Reading a minibinder interface through its side chains

A phenylalanine sits just past a short strand near the start of the putative addiction module antidote protein from Alphaproteobacteria, marking where an extended stretch of chain gives way to helices. That protein is our target, and its partner is a 94-residue minibinder. Every structure and every effect on binding here is a computer's prediction, not a measurement.

Target sequence: MNTRIKDFDASKYLATTEDHAELLSDALETKHAGYIAAALGTVAKSRGIAQLAAETGLSRQALHKALSENGNPTLDTILRVVDALGLQLAAKPQEVEHA

Starting binder: SEKARVERELDRGEVNREESPFAMLDRIEREIRTGKLKPSQWSLTLYLADSGRIVLVRGDELPLFVDLSEAAAKVFIKRVQRLQALIRDIAARQ

Folding the sequences together gives this model.
Amino acid sequence: MNTRIKDFDASKYLATTEDHAELLSDALETKHAGYIAAALGTVAKSRGIAQLAAETGLSRQALHKALSENGNPTLDTILRVVDALGLQLAAKPQEVEHA
Amino acid sequence: SEKARVERELDRGEVNREESPFAMLDRIEREIRTGKLKPSQWSLTLYLADSGRIVLVRGDELPLFVDLSEAAAKVFIKRVQRLQALIRDIAARQ
């Protein structure tokens, strides 16, 4: 018997607004811009790129490019996407890390 | 390749049966908190087997089947993604 495996697609499992909020919050804590963009991409894929483009007023091409792991979305893009997802950004003190 | 190795290990029944899925993540999180990961510990990957089972692979460790309810699997997937991000940051610093 040959077991075959493929890459796991998280967007199929993380479908609710609560799922999206937790994923994005976790990504933001990493302080890694590429991973934050990819996390937004996972959420966008779950919502539907065409639907999100309509709600944000951004082209599908712009969303795809900005929300890839190698993307560098503008703050305006991030805010439009977060708003369309029914979420908001907030600042809180981070845990102090000794360098 | 990692996929080819894991497919062979799964075919041979060579899987991690020593930990539950969440126990494995707790161990990995502890290792991250202690601050130093070996190069072999810089990968943490989820796969989907053709049986529909989710498989977690950490570096060269044996694969672990993630046999959880749908609700528990959602929690698990979010934790894995967070740990992947933390591992990536640590690897980039080293």
């Amino acid at each position: 018997m040959n077991t075959r495996i493929k890459d796991f697609d998280a967007s199929k499992y993380l479908a609710t607004t609560e799922d999206h909020a937790e994923l994005l919050s976790d990504a933001l804590e990493t302080k890694h811009a590429g991973y934050i963009a990819a996390a937004l991409g996972t959420v966008a894929k779950s919502r539907g790129i065409a639907q999100l483009a309509a709600e944000t007023g951004l082209s599908r091409q712009a969303l795809h490019k900005a929300l890839s792991e190698n993307g560098n979305p503008t703050l305006d893009t991030i805010l439009r996407v977060v708003d369309a997802l029914g979420l908001q950004l907030a600042a809180k003190p981070q845990e102090v890390e000794h360098a | 390749s990692e996929k080819a190795r894991v497919e062979r290990e799964l075919d041979r029944g060579e899987v991690n049966r020593e930990e539950s899925p969440f126990a494995m993540l707790d161990r990995i999180e502890r290792e991250i908190r202690t601050g130093k990961l070996k190069p072999s510990q810089w990968s943490l990957t989820l796969y989907l087997a053709d049986s529909g089972r989710i498989v977690l692979v950490r570096g060269d460790e044996l694969p672990l089947f993630v046999d959880l309810s749908e609700a528990a699997a959602k929690v698990f997937i979010k934790r894995v993604q967070r740990l992947q991000a933390l591992i990536r940051d640590i690897a980039a610093r080293q």

The binder's first helix and first strand lie along target residues Asn2 to Phe8, while its third helix crosses the target's helical region. Each design is compared with the parent sequence, meaning the best one so far, and every replacement is in the binder.

What is the net effect on binding when the starting sequence takes on Glu7Ser? Result: essentially no predicted effect, and the parent sequence stays. In the binder's first helix, Glu7 forms a salt bridge with target Arg4 and a hydrogen bond to the backbone of Ile5. Serine gives these up and bonds to the target backbone at Thr3, which may compensate.

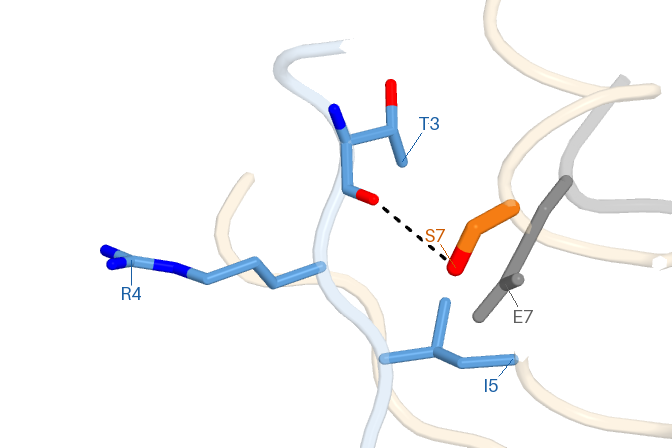
Glu7Ser beside target Thr3, Arg4 and Ile5, with the old side chain gray, the new one orange and target residues blue. Throughout, dashed lines are the polar contacts of just the one model drawn; a bond that most other predictions lack is treated as absent in the text.

Does Lys78Arg impair binding to the target? Result: no, it improves predicted binding and is carried forward. On the third helix, the lysine touches target Leu14 and pairs with Asp19 and Glu22. Arginine pairs with Glu22 and Asp26 and rests against Leu23, while binder Gln81 gains contact with target Tyr35. Its longer reach and broad charged tip probably suit this acidic patch better.

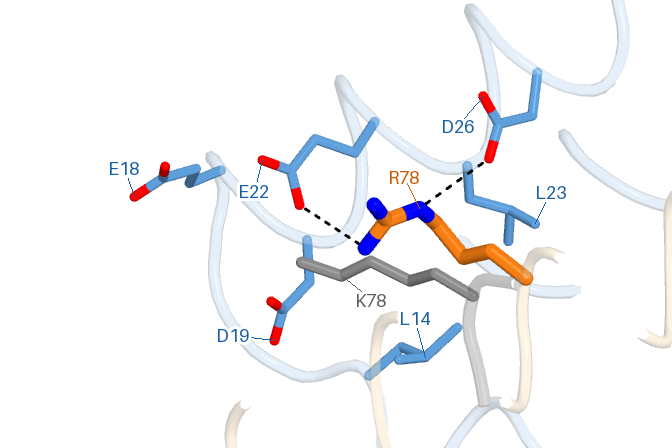
Lys78Arg with target Leu14, Asp19, Glu22, Leu23 and Asp26.

Does Ile77Gly strengthen or weaken the complex? Result: it greatly weakens the modelled complex and is dropped. Binder Ile77, also on the third helix, nestles against the rings of target Phe8 and Tyr13. The glycine design cannot be placed reliably on the target, so its contacts are unknown. Removing the side chain plausibly leaves a hydrophobic gap, and glycine also tends to destabilize helices.

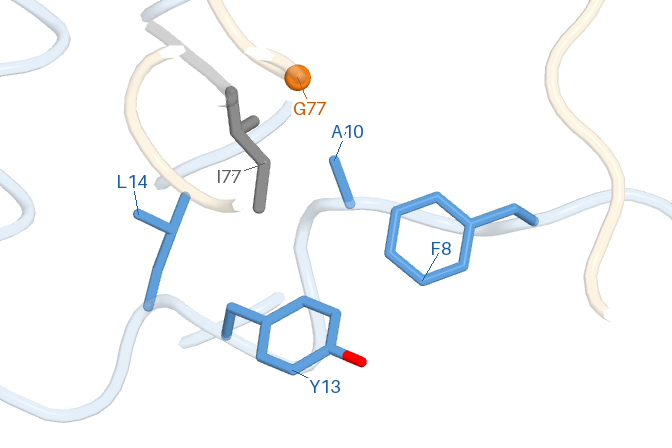
Ile77Gly with target Phe8, Ala10, Tyr13 and Leu14.

Is the Arg82Asn design a stronger binder than the parent sequence? Result: no, it is predicted to be weaker, so arginine stays. From the third helix, binder Arg82 makes a salt bridge to target Glu29. Asparagine only grazes target Asp26, Ala27, Thr30 and Tyr35, suggesting that a short, neutral side chain struggles to engage this surface.

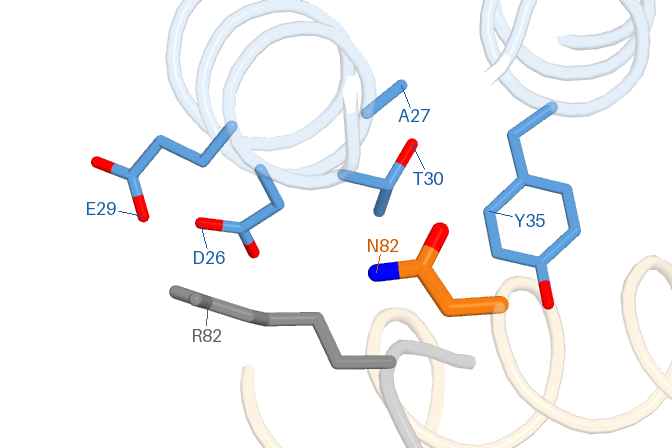
Arg82Asn with target Asp26, Ala27, Glu29, Thr30 and Tyr35.

What is the net effect of Arg82Asp at the same position? Result: a large loss in predicted binding, and the design is set aside. The bridge to target Glu29 goes and the binder shifts, leaving the aspartate faintly touching target Lys45 and Ser46. Binder Arg78 loses target Glu22 and Leu23. In the new arrangement, binder Phe22 meets target Leu23 and Thr42, and binder Asp26 pairs with target Lys45. Repulsion between the new aspartate and the target's acidic patch is a likely cause of the move.

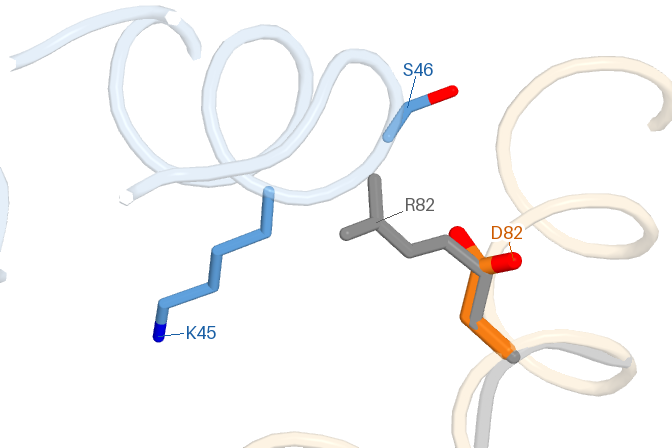
Arg82Asp near target Lys45 and Ser46, with the old binder laid onto the new pose.

Does Arg78Phe impair binding? Result: yes, computed binding is impaired, and arginine is retained. The ring lies against target Leu14, Glu22 and Leu23 but cannot reproduce arginine's salt bridges to Glu22 and Asp26. Binder Arg82 also loses its bridge to target Glu29. New contacts, from binder Gln81 to target Thr42 and binder Leu86 to target His32, apparently do not repay the lost charge pairing.

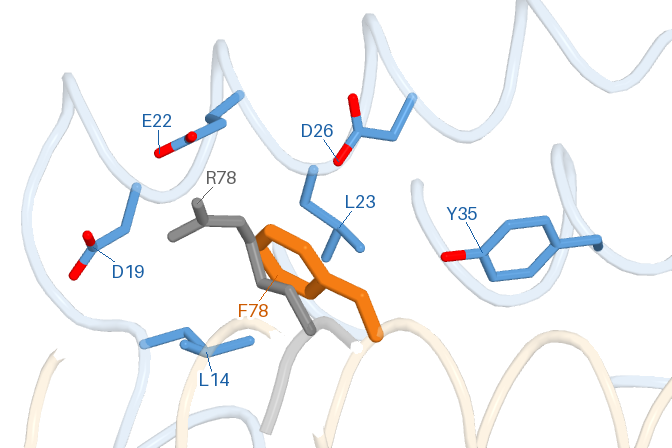
Arg78Phe with target Leu14, Glu22, Leu23, Asp26 and Tyr35.

Does Gln81Ile strengthen or weaken the complex? Result: it greatly strengthens the predicted complex and joins the parent sequence. Glutamine at this third-helix position contacts target Tyr35, whereas isoleucine touches both Tyr35 and Leu23. Elsewhere, binder Leu48 meets target Phe8 and binder Leu86 meets target His32, although binder Arg78 sits less snugly against target Asp26 and binder Arg82 loses its bridge to target Glu29. The likely lesson is that a leucine and an aromatic ring make better neighbours for a hydrocarbon side chain than for a polar amide.

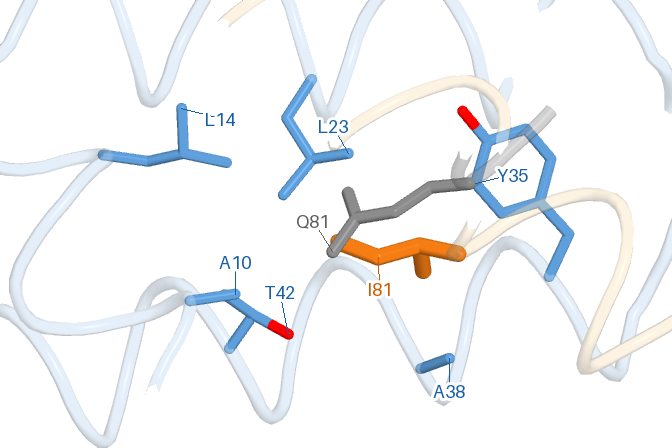
Gln81Ile with target Leu14, Leu23, Tyr35, Ala38 and Thr42.

Is the Lys3Leu design a stronger binder than the parent sequence? Result: no, it is predicted to be about equivalent and is not kept. On the first helix, binder Lys3 leans on target Ile5 and pairs with Asp7. Leucine preserves only the Ile5 contact, so that salt bridge seems to contribute little.

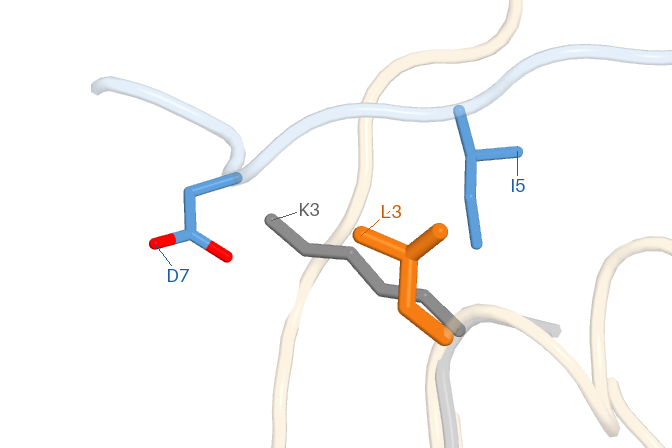
Lys3Leu with target Ile5 and Asp7.

What is the net effect of introducing Ala85Thr? Result: a net loss in modelled binding, so alanine stays. Both side chains sit against target Tyr35 from the third helix, and the contacts do not explain the difference. Threonine's branched, polar side chain might fit less comfortably there, or might simply favor a helix less than alanine does.

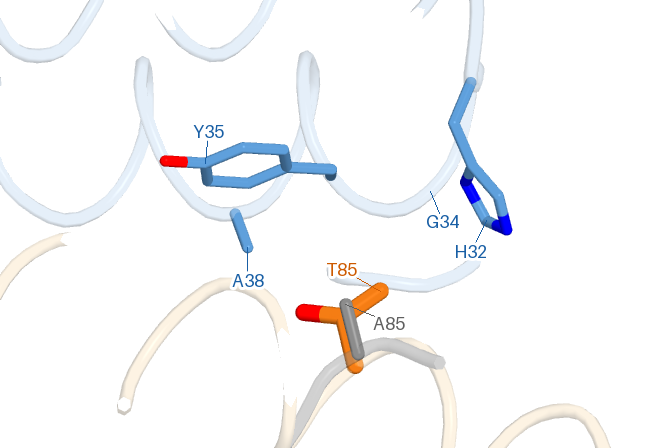
Ala85Thr with target His32, Gly34, Tyr35 and Ala38.

Does Arg82Val impair binding? Result: yes, predicted binding suffers, and the replacement is discarded. In the current parent sequence, Arg82 lies against target Tyr35, while valine merely brushes Asp26 and Thr30. Binder Ile81 loses target Tyr35, binder Leu86 trades target His32 for Tyr35, and binder Glu7 loses its bridge to target Arg4. Because the bridge to target Glu29 is already absent, arginine's advantage probably lies more generally in its length and charge.

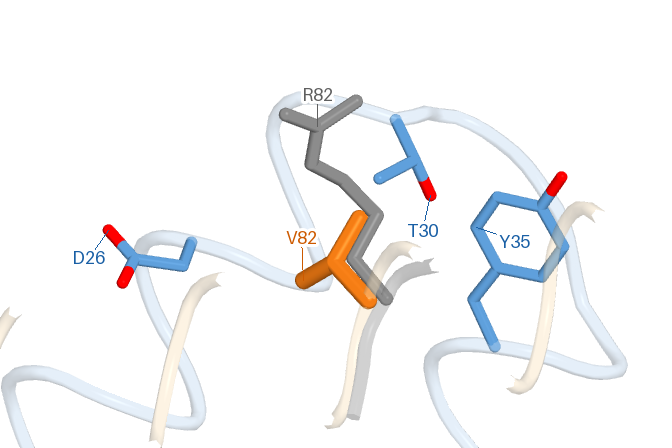
Arg82Val with target Asp26, Thr30 and Tyr35.

Does Ile77Glu strengthen or weaken the complex? Result: it greatly weakens the computed complex, and isoleucine stays. Binder Ile77 now touches target Phe8, Tyr13 and Leu14, and glutamate holds on to Phe8 alone. Burying a charge among such residues is usually costly. Taken with the glycine design, this suggests the position needs a side chain with both bulk and hydrophobic character.

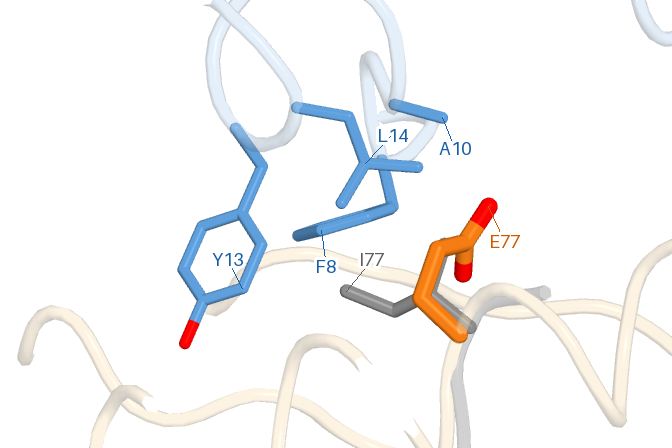
Ile77Glu with target Phe8, Ala10, Tyr13 and Leu14.

Is the Leu46Val design a stronger binder than the parent sequence? Result: no, expected binding is about the same, so leucine remains. In the binder's first strand, either residue touches target Phe8 and shares a backbone hydrogen bond with it. Valine is hydrophobic and well suited to strands, which may be why it serves equally well.

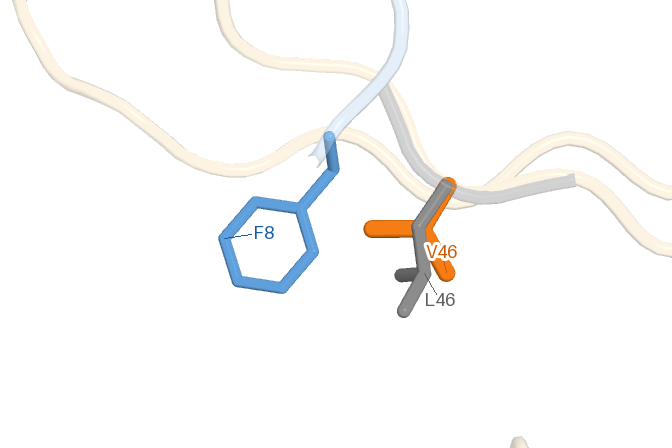
Leu46Val with target Phe8.

What is the net effect of Glu7Asp? Result: no appreciable change in predicted binding, and the parent sequence stands. The shorter acid keeps the hydrogen bond to the backbone of target Ile5 but loses the salt bridge to Arg4 and the close fit against both residues. As with serine, glutamate's particular contacts look dispensable.

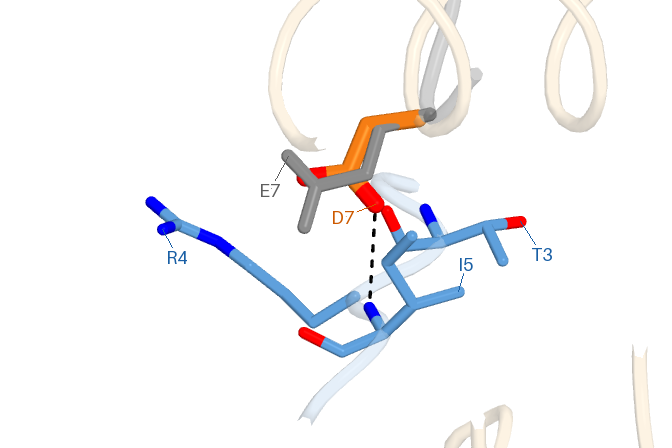
Glu7Asp with target Thr3, Arg4 and Ile5.

Does Ile54Trp/Lys74Met impair binding? Result: yes, predicted binding is severely impaired, and neither replacement is kept. In the second strand, tryptophan contacts target Phe8 and Tyr13, as isoleucine does. On the third helix, lysine lies along target Tyr13 and Leu14 and pairs with Asp19, whereas methionine hardly reaches Tyr13 and Asp19. Binder Asp11, Leu48 and Ala73 also lose their close fit with target Thr3, Phe8 and Tyr13, respectively. Crowding by tryptophan, the missing salt bridge or both could be responsible, and this design cannot separate them.

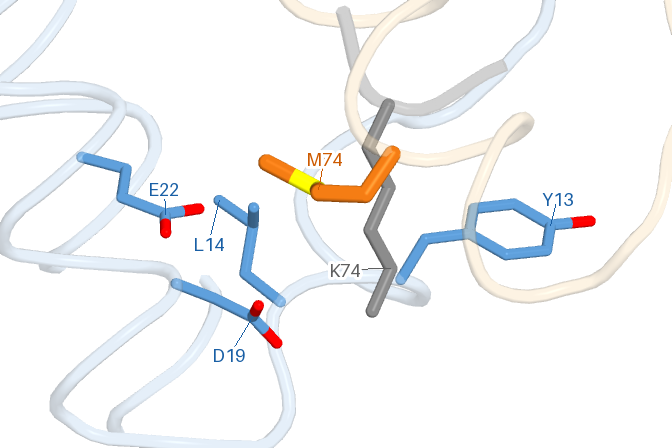
Lys74Met with target Tyr13, Leu14, Asp19 and Glu22.

Does Asp50Gly strengthen or weaken the complex? Result: it is predicted to do neither, so aspartate stays. This binder loop residue rests against target Arg4 and shares a backbone hydrogen bond with it. Glycine keeps just the hydrogen bond, and binder Glu7 picks up contact with target Thr3. The main chain seems to do the useful work here.

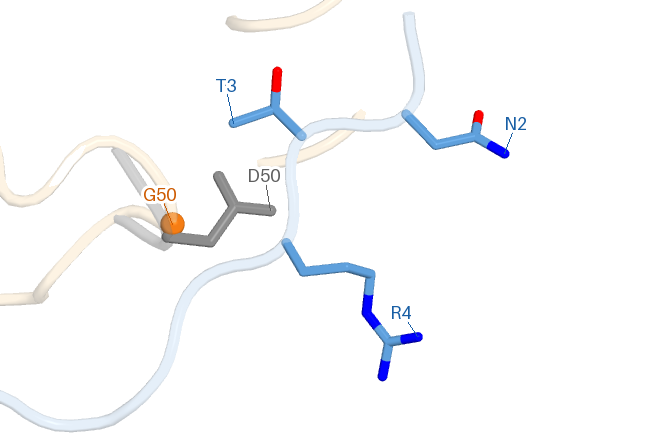
Asp50Gly with target Asn2, Thr3 and Arg4.

Is the Lys3Arg design a stronger binder than the parent sequence? Result: no, it is computed to be roughly equivalent, and lysine is retained. Arginine reproduces both the contact with target Ile5 and the salt bridge to Asp7. Since leucine fares similarly, the position appears tolerant of side chains that can reach target Ile5.

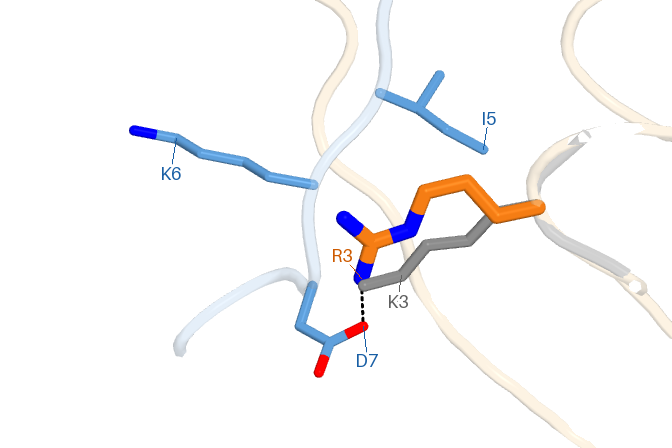
Lys3Arg with target Ile5, Lys6 and Asp7.

What is the net effect of Ala73Leu/Leu86Glu? Result: a net gain in predicted binding, and both third-helix replacements are carried forward. Binder Leu73 touches target Tyr13, as alanine does, while binder Glu86 only skims target His32, where leucine sits closely. Binder Arg82 gains target Thr30, but binder Leu48, Lys74 and Ile81 lose contact with target Phe8, Tyr13 and Leu23, respectively. Leucine may cover more of the tyrosine ring, and glutamate may suit a position near solvent, but the contacts offer no clear explanation and neither replacement can be credited alone.

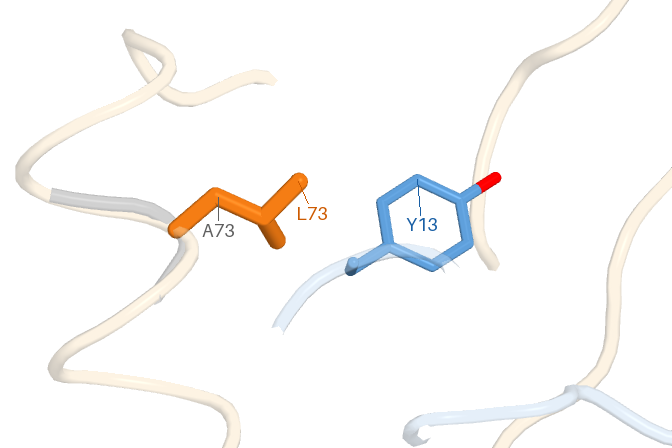
Ala73Leu with target Tyr13.

The best design overall is Ala73Leu/Lys78Arg/Gln81Ile/Leu86Glu. It is predicted to bind far better than the starting sequence, and its interface is modelled with confidence.

Final binder: SEKARVERELDRGEVNREESPFAMLDRIEREIRTGKLKPSQWSLTLYLADSGRIVLVRGDELPLFVDLSEAALKVFIRRVIRLQAEIRDIAARQ

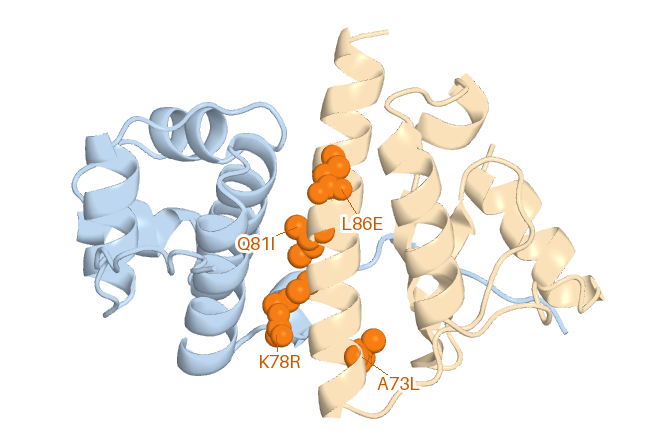
The whole final complex, with the target pale blue, the binder pale orange and side chains that differ from the start as orange spheres.

Along the target's opening stretch, the predictions favor a binder that pairs backbone to backbone, with binder positions 46, 48 and 50 bonded to target Phe8, Lys6 and Arg4. Side-chain identity seems less important in this region, since the individual replacements tried at binder positions 3, 7, 46 and 50 all leave predicted binding about level.

The third helix appears to carry the side-chain demands. The predictions favor hydrophobic isoleucines at binder position 77, against target Phe8, Tyr13 and Leu14, and at 81, against target Tyr35. They favor long, positive arginines at 78, facing target Glu22 and Asp26, and at 82, reaching target Thr30 and Tyr35, along with a small alanine at 85. Binder Leu73 and Glu86 are supported only as a pair, as is keeping Ile54 and Lys74. The choices to avoid are glycine or an acid at 77, an aromatic ring in place of arginine at 78, threonine at 85, Ile54Trp/Lys74Met together, and a short side chain at 82, above all a negatively charged one.